# Designing a minibinder against a DUF5675 domain-containing protein

The target is a DUF5675 domain-containing protein.

Target sequence: MSKIILKTIKQPDCTLGVMTIEGSDFRCFTLELPDKGNASNVSCIPAGTYEYFKRVSNVNGNVIELRNVVGRKYVQVHTGNFTSDILGCILVGKTIADINSDGIPDVTSSGNTMKALLPILDDEGTITIERI

Starting binder: DNFMDVDGYLKYVTPEQAIEIGIHIYKAEKGSKSAYKNALDMLQKALKRTKDPEKRRKLEAAIKKLKENYQKKINQ

A model of the two together, with the target as the first chain:
Amino acid sequence: MSKIILKTIKQPDCTLGVMTIEGSDFRCFTLELPDKGNASNVSCIPAGTYEYFKRVSNVNGNVIELRNVVGRKYVQVHTGNFTSDILGCILVGKTIADINSDGIPDVTSSGNTMKALLPILDDEGTITIERI
Amino acid sequence: DNFMDVDGYLKYVTPEQAIEIGIHIYKAEKGSKSAYKNALDMLQKALKRTKDPEKRRKLEAAIKKLKENYQKKINQ
């Protein structure tokens, strides 16, 4: 069973992190909304260990989805570049950049990053999120 | 691949260091001199602690690219 570790730090308008997988040399950057106390649609989710499972999303394609996030539904790790594109999900990428020149950090190469991530993961496992 | 990505320089530092370096590089590429100096300092310290020749070569390439990207930014 795969064990994902996500370590993050607070930024003024987002949450940035690095994702690793136990037993693999895989790493990627992550991007989430800022911490607003788990408020729906505007906040990243609380720190902790969540079970995940793989699924196909009509909107986001192949993703992993987290189980039992308090007060939240459909929290996923999926492709995307901007915090404006998410309501509490976790985006993955290869670099941190300001792609759209709005002064808010973005992630790059998110599609390729998901393509590299998913084959490494079991269909079910855990993700442990640490807010440093 | 882009040497500033997580598969480039980040394989040879801790995850916590990778986040900090990535943020400093991001800010440096937007023109922050202090972030540039912090990113450079962290990479140079990692290089000093690294003995494996291949890992050293990758860290040296990351430092070179950081300097090049920052110089291009401040010359705009």
């Amino acid at each position: 069973m795969s064990k994902i570790i996500l370590k993050t730090i607070k930024q003024p308008d987002c949450t940035l992190g690095v994702m690793t997988i136990e037993g693999s040399d895989f790493r990627c950057f992550t991007l989430e909304l800022p911490d607003k106390g788990n408020a729906s649609n505007v906040s990243c989710i609380p720190a902790g260990t969540y079970e995940y499972f793989k699924r196909v999303s009509n909107v986001n394609g192949n993703v992993i989805e987290l189980r039992n996030v308090v007060g939240r539904k459909y929290v996923q790790v999926h492709t995307g570049n901007f915090t404006s594109d998410i309501l509490g999900c976790i985006l993955v990428g290869k670099t941190i950049a300001d792609i759209n020149s709005d002064g808010i950090p973005d992630v790059t190469s998110s599609g390729n990053t998901m393509k590299a991530l998913l084959p490494i993961l079991d269909d079910e496992g855990t993700i442990t999120i640490e807010r440093i | 691949d882009n040497f500033m990505d997580v598969d480039g320089y980040l394989k040879y530092v801790t995850p916590e260091q990778a986040i900090e370096i990535g943020i400093h590089i991001y800010k440096a590429e937007k023109g922050s001199k202090s972030a540039y100096k912090n990113a450079l300092d962290m990479l140079q310290k990692a290089l000093k602690r690294t003995k494996d020749p291949e890992k050293r070569r990758k860290l040296e390439a990351a430092i070179k690219k950081l300097k090049e990207n920052y110089q291009k930014k401040i010359n705009q």

All structures and binding effects here are computed rather than measured, so they may be mistaken.

## The binder's opening loop and first helix

What happens when the binder changes L to K at position 10 and Y to K at position 26? L10, in the opening loop, lies against target R27 and F29 and forms a backbone hydrogen bond to R27. Y26, in the first helix, covers target I96, A97, D98 and P105.

Prediction: The calculation strongly disfavors this variant relative to the starting design and finds no reliable placement for it. Lysines probably suit these partly nonpolar surfaces poorly, though neither change can be blamed alone.

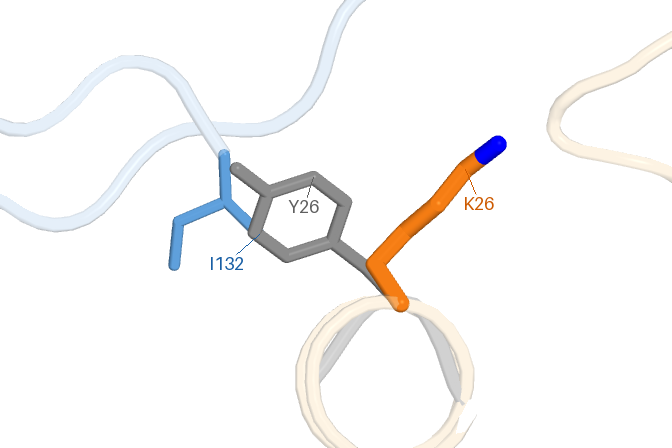
Y to K at position 26 with target I132, the previous binder overlaid on the new pose; the old side chain is gray, the new one orange and the target blue. Only one of the repeated predictions is pictured each time, with dashes for its possible hydrogen bonds; only those that persist from model to model count as bonds in the text.

What about L to Q at position 10 alone, replacing the leucine beside target R27 and F29 with an uncharged, polar residue?

Prediction: This is predicted to destabilize the complex, so the starting design stays. Q10 keeps the backbone hydrogen bond and the F29 contact but no longer rests against R27. An amide is probably a poorer partner than leucine for the F29 ring.

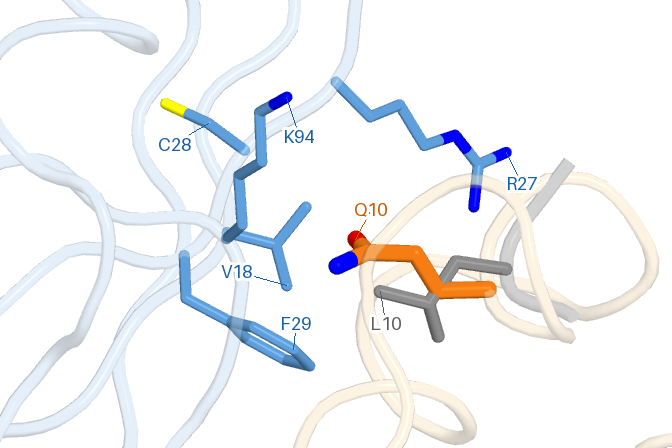
L to Q at position 10, with target V18, R27, C28, F29 and K94.

How does the binder fare with F to Y at position 3 and E to I at position 20? Neither F3 in the loop nor E20 in the helix touches the target consistently.

Prediction: The calculation favors the pair, and both changes are carried forward in the best design so far. Y3 makes no lasting contact, I20 grazes target I9, and binder E16 gains contact with target I132. A nonpolar neighbor may suit I9, but the effects of the two changes cannot be separated.

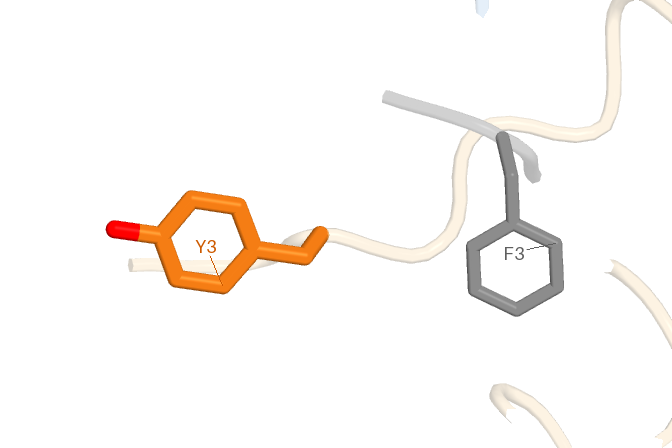
F to Y at position 3, with the previous binder overlaid on the new pose and no target residue near enough to draw.

## The helix along the target's strands

What follows from E to L at position 16 and I to Q at position 19? Binder E16 forms a salt bridge with target K7 and touches I132, while binder I19 sits against target K7, I9, G17 and V18.

Prediction: The variant is strongly disfavored, and the calculation settles on no dependable pose. Removing a charge pair and putting a polar group on a largely hydrophobic patch could each contribute.

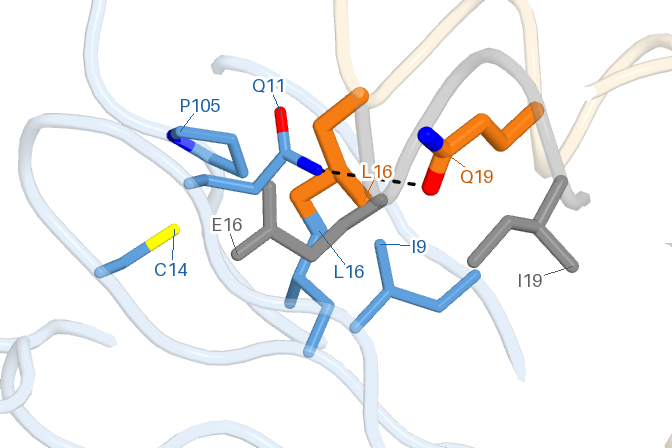
E to L at position 16 and I to Q at position 19, the previous binder overlaid on the new pose, with target I9, Q11, C14, L16 and P105.

What is the effect of I to V at position 23, where the binder's isoleucine currently meets target Q11 and L16?

Prediction: The change is predicted to destabilize the complex. V23 touches target I9 and Q11 but loses L16, suggesting that isoleucine's extra carbon helps fill this site.

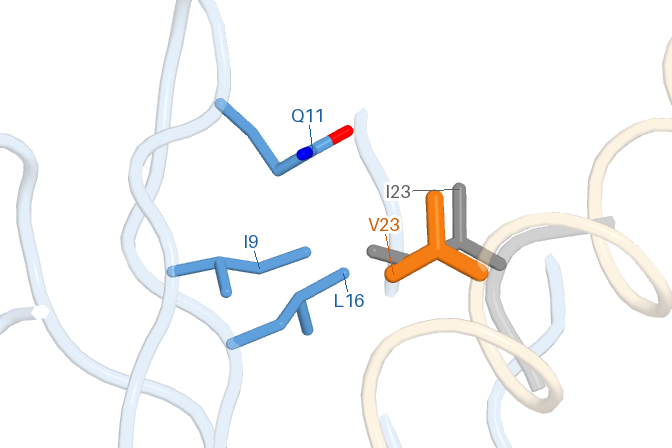
I to V at position 23, with target I9, Q11 and L16.

How does the complex respond to A to K at position 18 with Y to W at position 26? Binder A18 just reaches target V18 and F29. Y26 covers target I96, A97, D98 and P105, and here also hydrogen bonds to the backbone of target G103.

Prediction: A large destabilization is predicted, with no trustworthy arrangement of the two chains. A long, charged lysine may fit badly beside V18 and F29, and the bulkier ring may add to the cost.

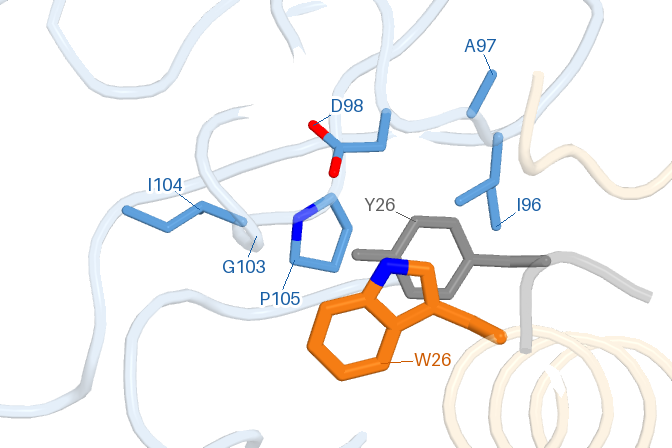
Y to W at position 26, with target I96, A97, D98, G103, I104 and P105.

And A to S at position 18 alone, replacing that alanine at the edge of target V18 and F29?

Prediction: Serine is favored by the calculation and joins Y3 and I20 in the best design so far. It lightly brushes target V18, R27 and F29. In the binder's loop, M4 gains contact with target T95, V6 with target R27, and D7 forms a salt bridge with target K94. Meanwhile binder L10 stops resting on R27, and I19 leaves target K7. The benefit may come from a resettling of the loop, since serine itself touches so little.

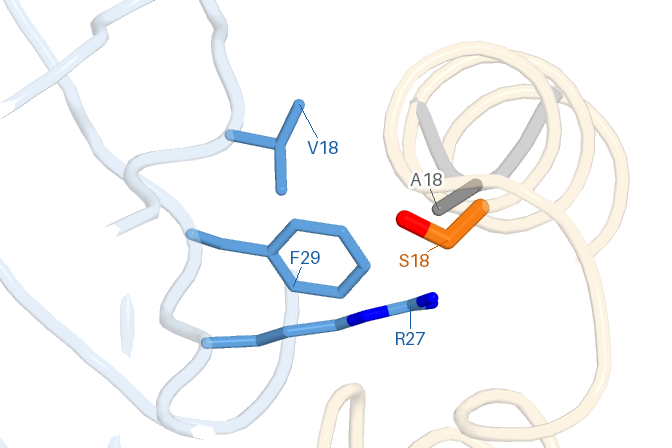
A to S at position 18, with target V18, R27 and F29.

## The two ends of the first helix

What does Y to R at position 26 do? The binder's tyrosine lies across target I96, A97, P105 and the acidic D98.

Prediction: The calculation strongly disfavors it. R26 forms a salt bridge with D98, hydrogen bonds to the backbones of target A97 and G103, and still touches P105. However, it loses I96, and binder I19 and I23 lose target F29 and Q11, respectively. The new polar bonds apparently cannot replace a broad ring on this surface.

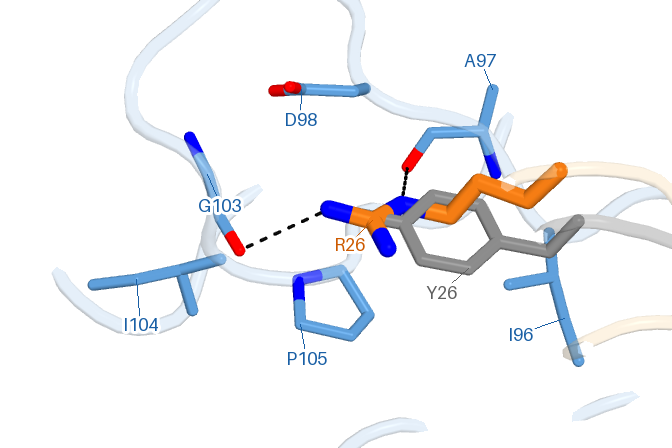
Y to R at position 26, with target I96, A97, D98, G103, I104 and P105.

What comes of P to R at position 15 and K to E at position 27? Binder P15 nestles against target V18, T20 and R27, while binder K27 only skims target Q11.

Prediction: The pair is predicted to destabilize the complex greatly, and the binder adopts a different pose. R15 now meets target L16 and I96, and E27 pairs with target K7 while lying near the like-charged target E130. Arginine may be unwelcome beside target R27, where compact proline fits, but this variant does not isolate that effect.

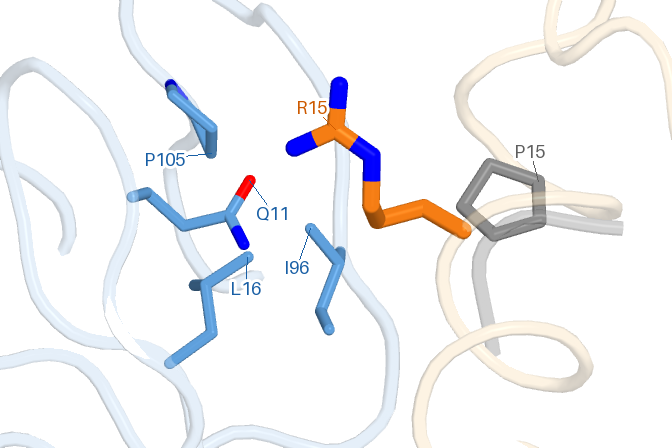
P to R at position 15, the previous binder overlaid on the new pose, with target Q11, L16, I96 and P105.

How does E to D at position 29 fare, shortening a helix residue of the binder that has no consistent target contact?

Prediction: It is favored by the calculation, so the best design so far now carries Y3, I20, S18 and D29. D29 also stays clear of the target, while distant binder D5 gains contact with target K94. The contacts offer no clear explanation.

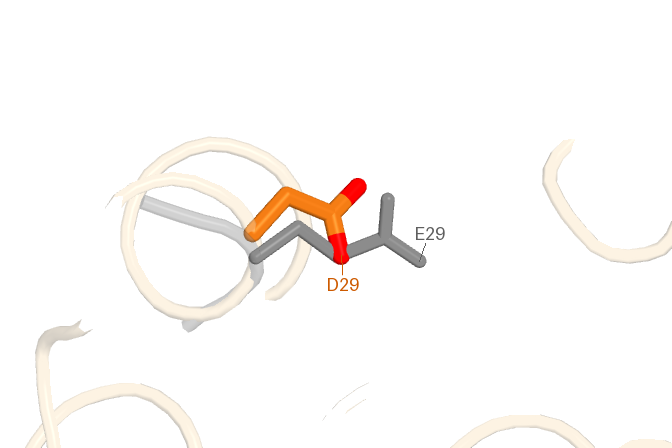
E to D at position 29, with no target residue near enough to draw.

## The surface around target F29 and K94

What happens with L to D at position 10 and I to H at position 19? Binder L10 touches target F29 and has its backbone hydrogen bond to R27. I19 spans target I9, L16, G17, V18 and F29.

Prediction: The calculation strongly disfavors the variant and cannot place it with any certainty. Both changes bring polar groups to the hydrophobic surface around F29, a likely cause, although each one's share is unknown.

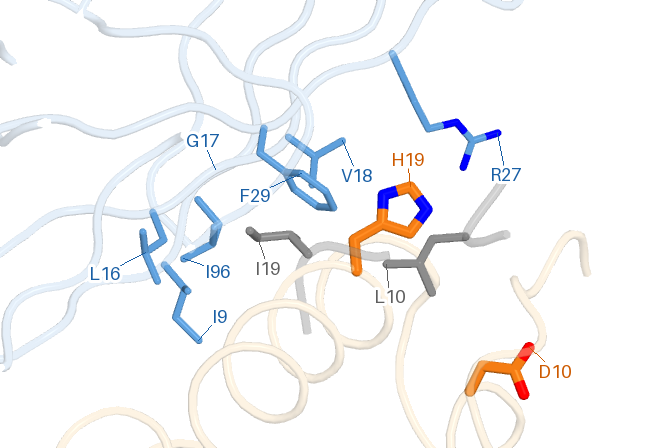
I to H at position 19 and L to D at position 10, with target I9, L16, G17, V18, R27, F29 and I96.

What about V to Y at position 6 with K to E at position 11? Binder V6 tucks against target R27, C28, F29 and K94, and its backbone hydrogen bonds to that of K94. K11 has only glancing contact with target D25 and R27.

Prediction: These changes are predicted to destabilize the complex severely. Y6 loses valine's contacts, including the hydrogen bond, and merely grazes target T95. E11 lies against the similarly acidic D25. Other binder residues gain contacts with R27, apparently without compensating. Tyrosine may be too large for valine's site, and charge repulsion could also contribute.

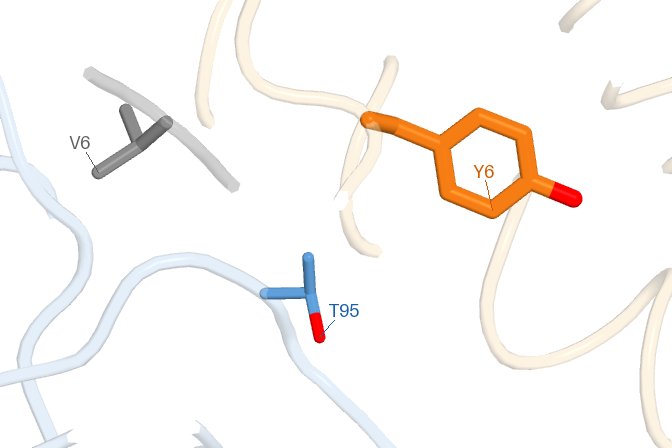
V to Y at position 6, the previous binder overlaid on the new pose, with target T95.

What is the effect of D to E at position 5, lengthening the binder's acidic loop residue that leans on target K94?

Prediction: Glutamate is disfavored by the calculation. E5 holds no lasting contact with the target. Since the charge is unchanged, the extra length is the likelier problem.

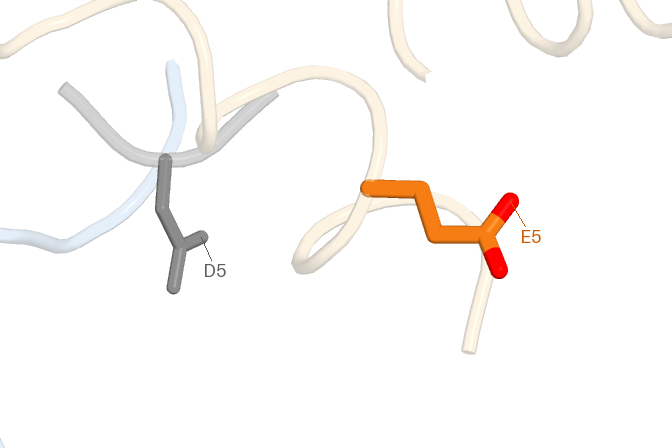
D to E at position 5, with the previous binder overlaid on the new pose and no target residue near enough to draw.

What does G to A at position 22 do, where the binder's helix only just meets target F29 and I96?

Prediction: The computed stability is about the same, and glycine is retained. A22 and binder S18 both settle against F29. There seems to be room for a methyl group, but no clear reward for it.

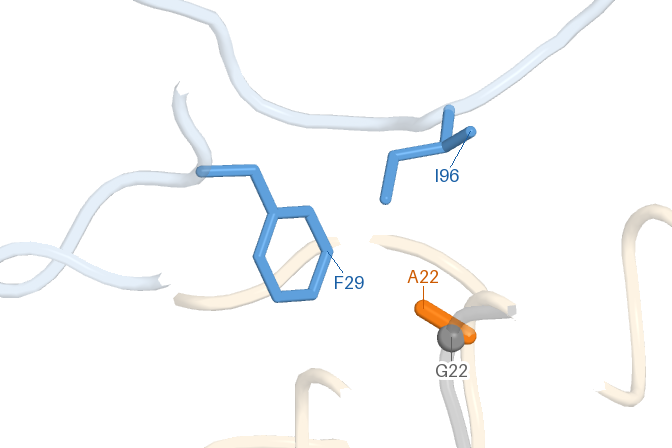
G to A at position 22, with target F29 and I96.

How does D to N at position 5 compare, keeping the size of the binder residue against target K94 while removing its charge?

Prediction: The calculation neither favors nor disfavors it appreciably, and D5 stays. N5 lightly touches target K94 and T95. Together with the glutamate variant, this suggests that a short side chain matters more here than a negative charge.

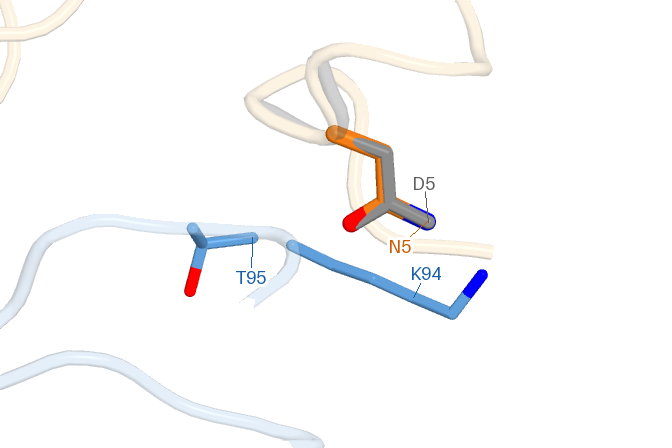
D to N at position 5, with target K94 and T95.

What follows from D to R at position 7, where the binder's aspartate forms a salt bridge with target K94?

Prediction: The change is predicted to destabilize the complex. R7 reaches target F26 and R27 but puts a positive charge near K94, and binder V6 no longer rests against that lysine. Exchanging attraction for repulsion probably loosens the loop.

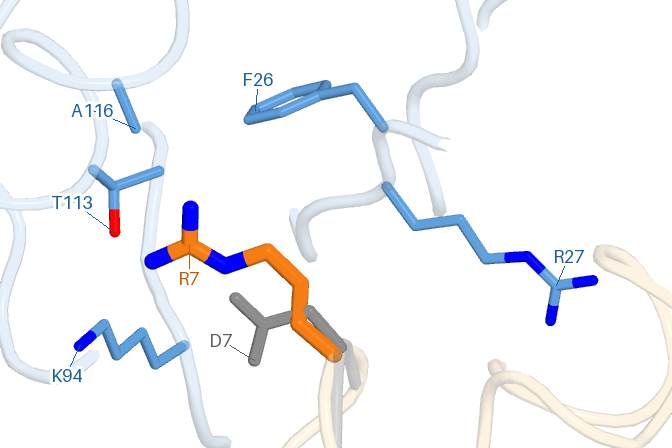
D to R at position 7, with target F26, R27, K94, T113 and A116.

## The helix beside target I96 and its neighbors

How does the binder fare with Y to W at position 26 and K to R at position 30? Y26 covers target I96, A97, D98 and P105, and binder K30 forms a salt bridge with D98.

Prediction: The calculation disfavors the pair. W26 keeps tyrosine's contacts, adds target G103 and I104, and hydrogen bonds to the A97 backbone, while R30 preserves the salt bridge. These contacts do not explain the result, and either change could be responsible.

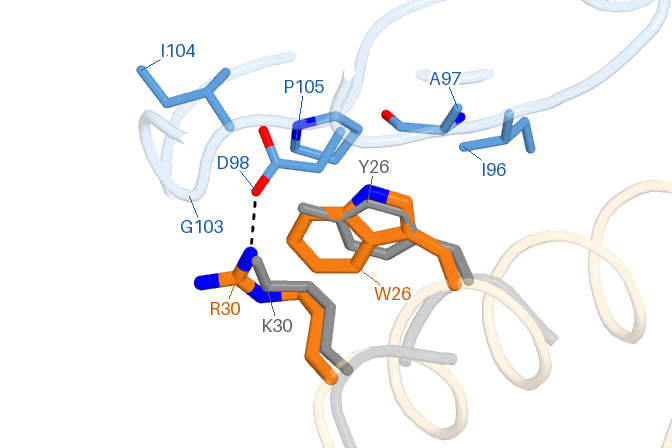
Y to W at position 26 and K to R at position 30, with target I96, A97, D98, G103, I104 and P105.

What about Y to V at position 26, putting a small hydrophobic side chain where the ring meets target I96, A97, D98 and P105?

Prediction: A large destabilization is predicted. V26 reaches only I96 and A97. Farther away, binder L10 gains contacts, but V6, P15 and E16 lose their packing against target F29, T20 and K7, respectively. Valine seems too short to span the site, which may alter how the whole binder sits.

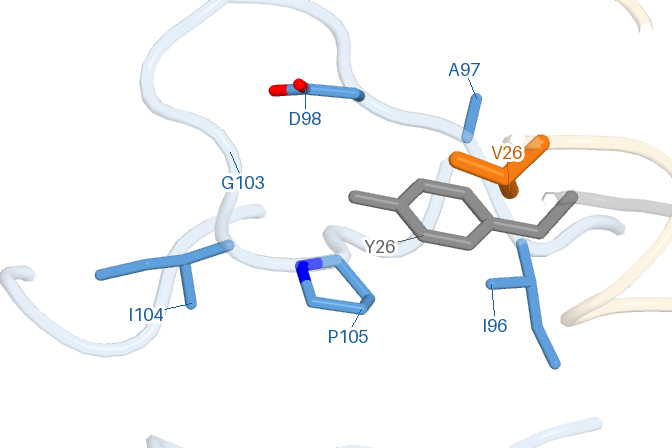
Y to V at position 26, with target I96, A97, D98, G103, I104 and P105.

What comes of L to F at position 10 with G to S at position 22? Binder L10 touches target F29 and hydrogen bonds through its backbone to R27, while G22 skims target F29 and I96.

Prediction: The variant is strongly disfavored by the calculation. F10 keeps leucine's contacts and S22 presses on F29, while binder P15 loses target V18. Two larger residues may crowd F29, or a hydroxyl may suit it poorly, but the contacts leave the size of the effect unexplained.

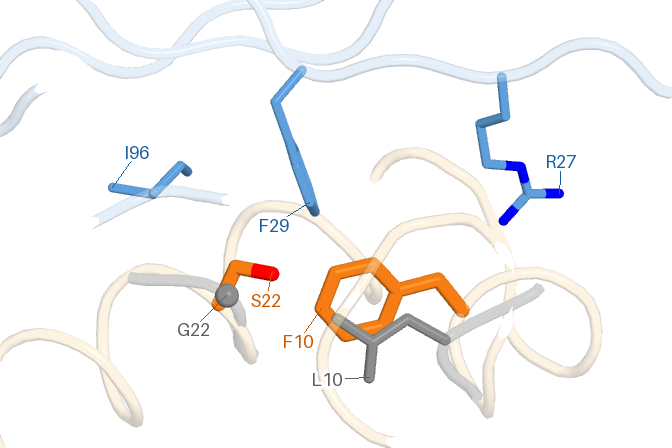
L to F at position 10 and G to S at position 22, with target R27, F29 and I96.

## The whole interface

The best design overall carries F to Y at position 3, A to S at position 18, E to I at position 20 and E to D at position 29. The calculation strongly favors it over the starting design and models its interface with confidence.

Final binder: DNYMDVDGYLKYVTPEQSIIIGIHIYKADKGSKSAYKNALDMLQKALKRTKDPEKRRKLEAAIKKLKENYQKKINQ

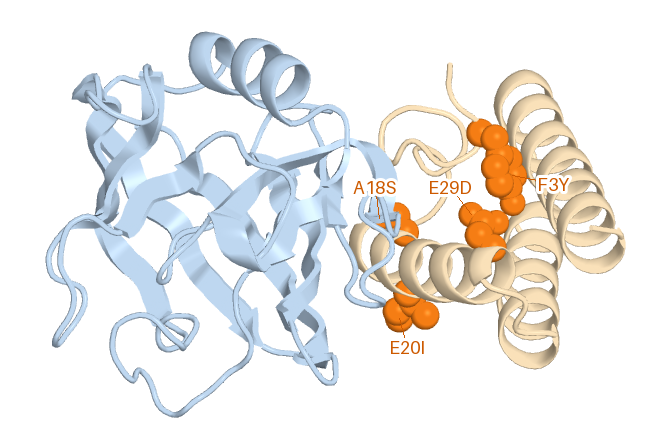
The whole final complex, with the target pale blue, the binder pale orange and the side chains that differ from the start as orange spheres.

The predictions favor a hydrophobic helix face against the target's strands. Binder I19 covers target I9, L16, G17, V18 and F29, flanked by compact P15 and by I23, where isoleucine is preferred to valine. At position 26 they favor tyrosine across target I96, A97, D98 and P105. Arginine and valine are each strongly disfavored there, while lysine and tryptophan appear only in disfavored pairs.

In the binder's loop, the favored design keeps V6 and L10 against target F29, with backbone hydrogen bonds from V6 to target K94 and from L10 and V13 to target R27. Position 5 suits a short aspartate or asparagine. Modelled salt bridges border the interface, joining binder D7, E16 and K30 to target K94, K7 and D98, respectively, although only D7 is changed on its own.

The predictions also favor small residues at binder positions 18 (serine) and 22 (glycine or alanine). They argue against polar replacements for the hydrophobic contacts, a positive charge at position 7, and, less certainly, bulky rings at positions 6 and 10. Extra contacts alone do not make a variant favored: all the retained changes lie at the rim of the interface or outside it and leave its central side chains in place.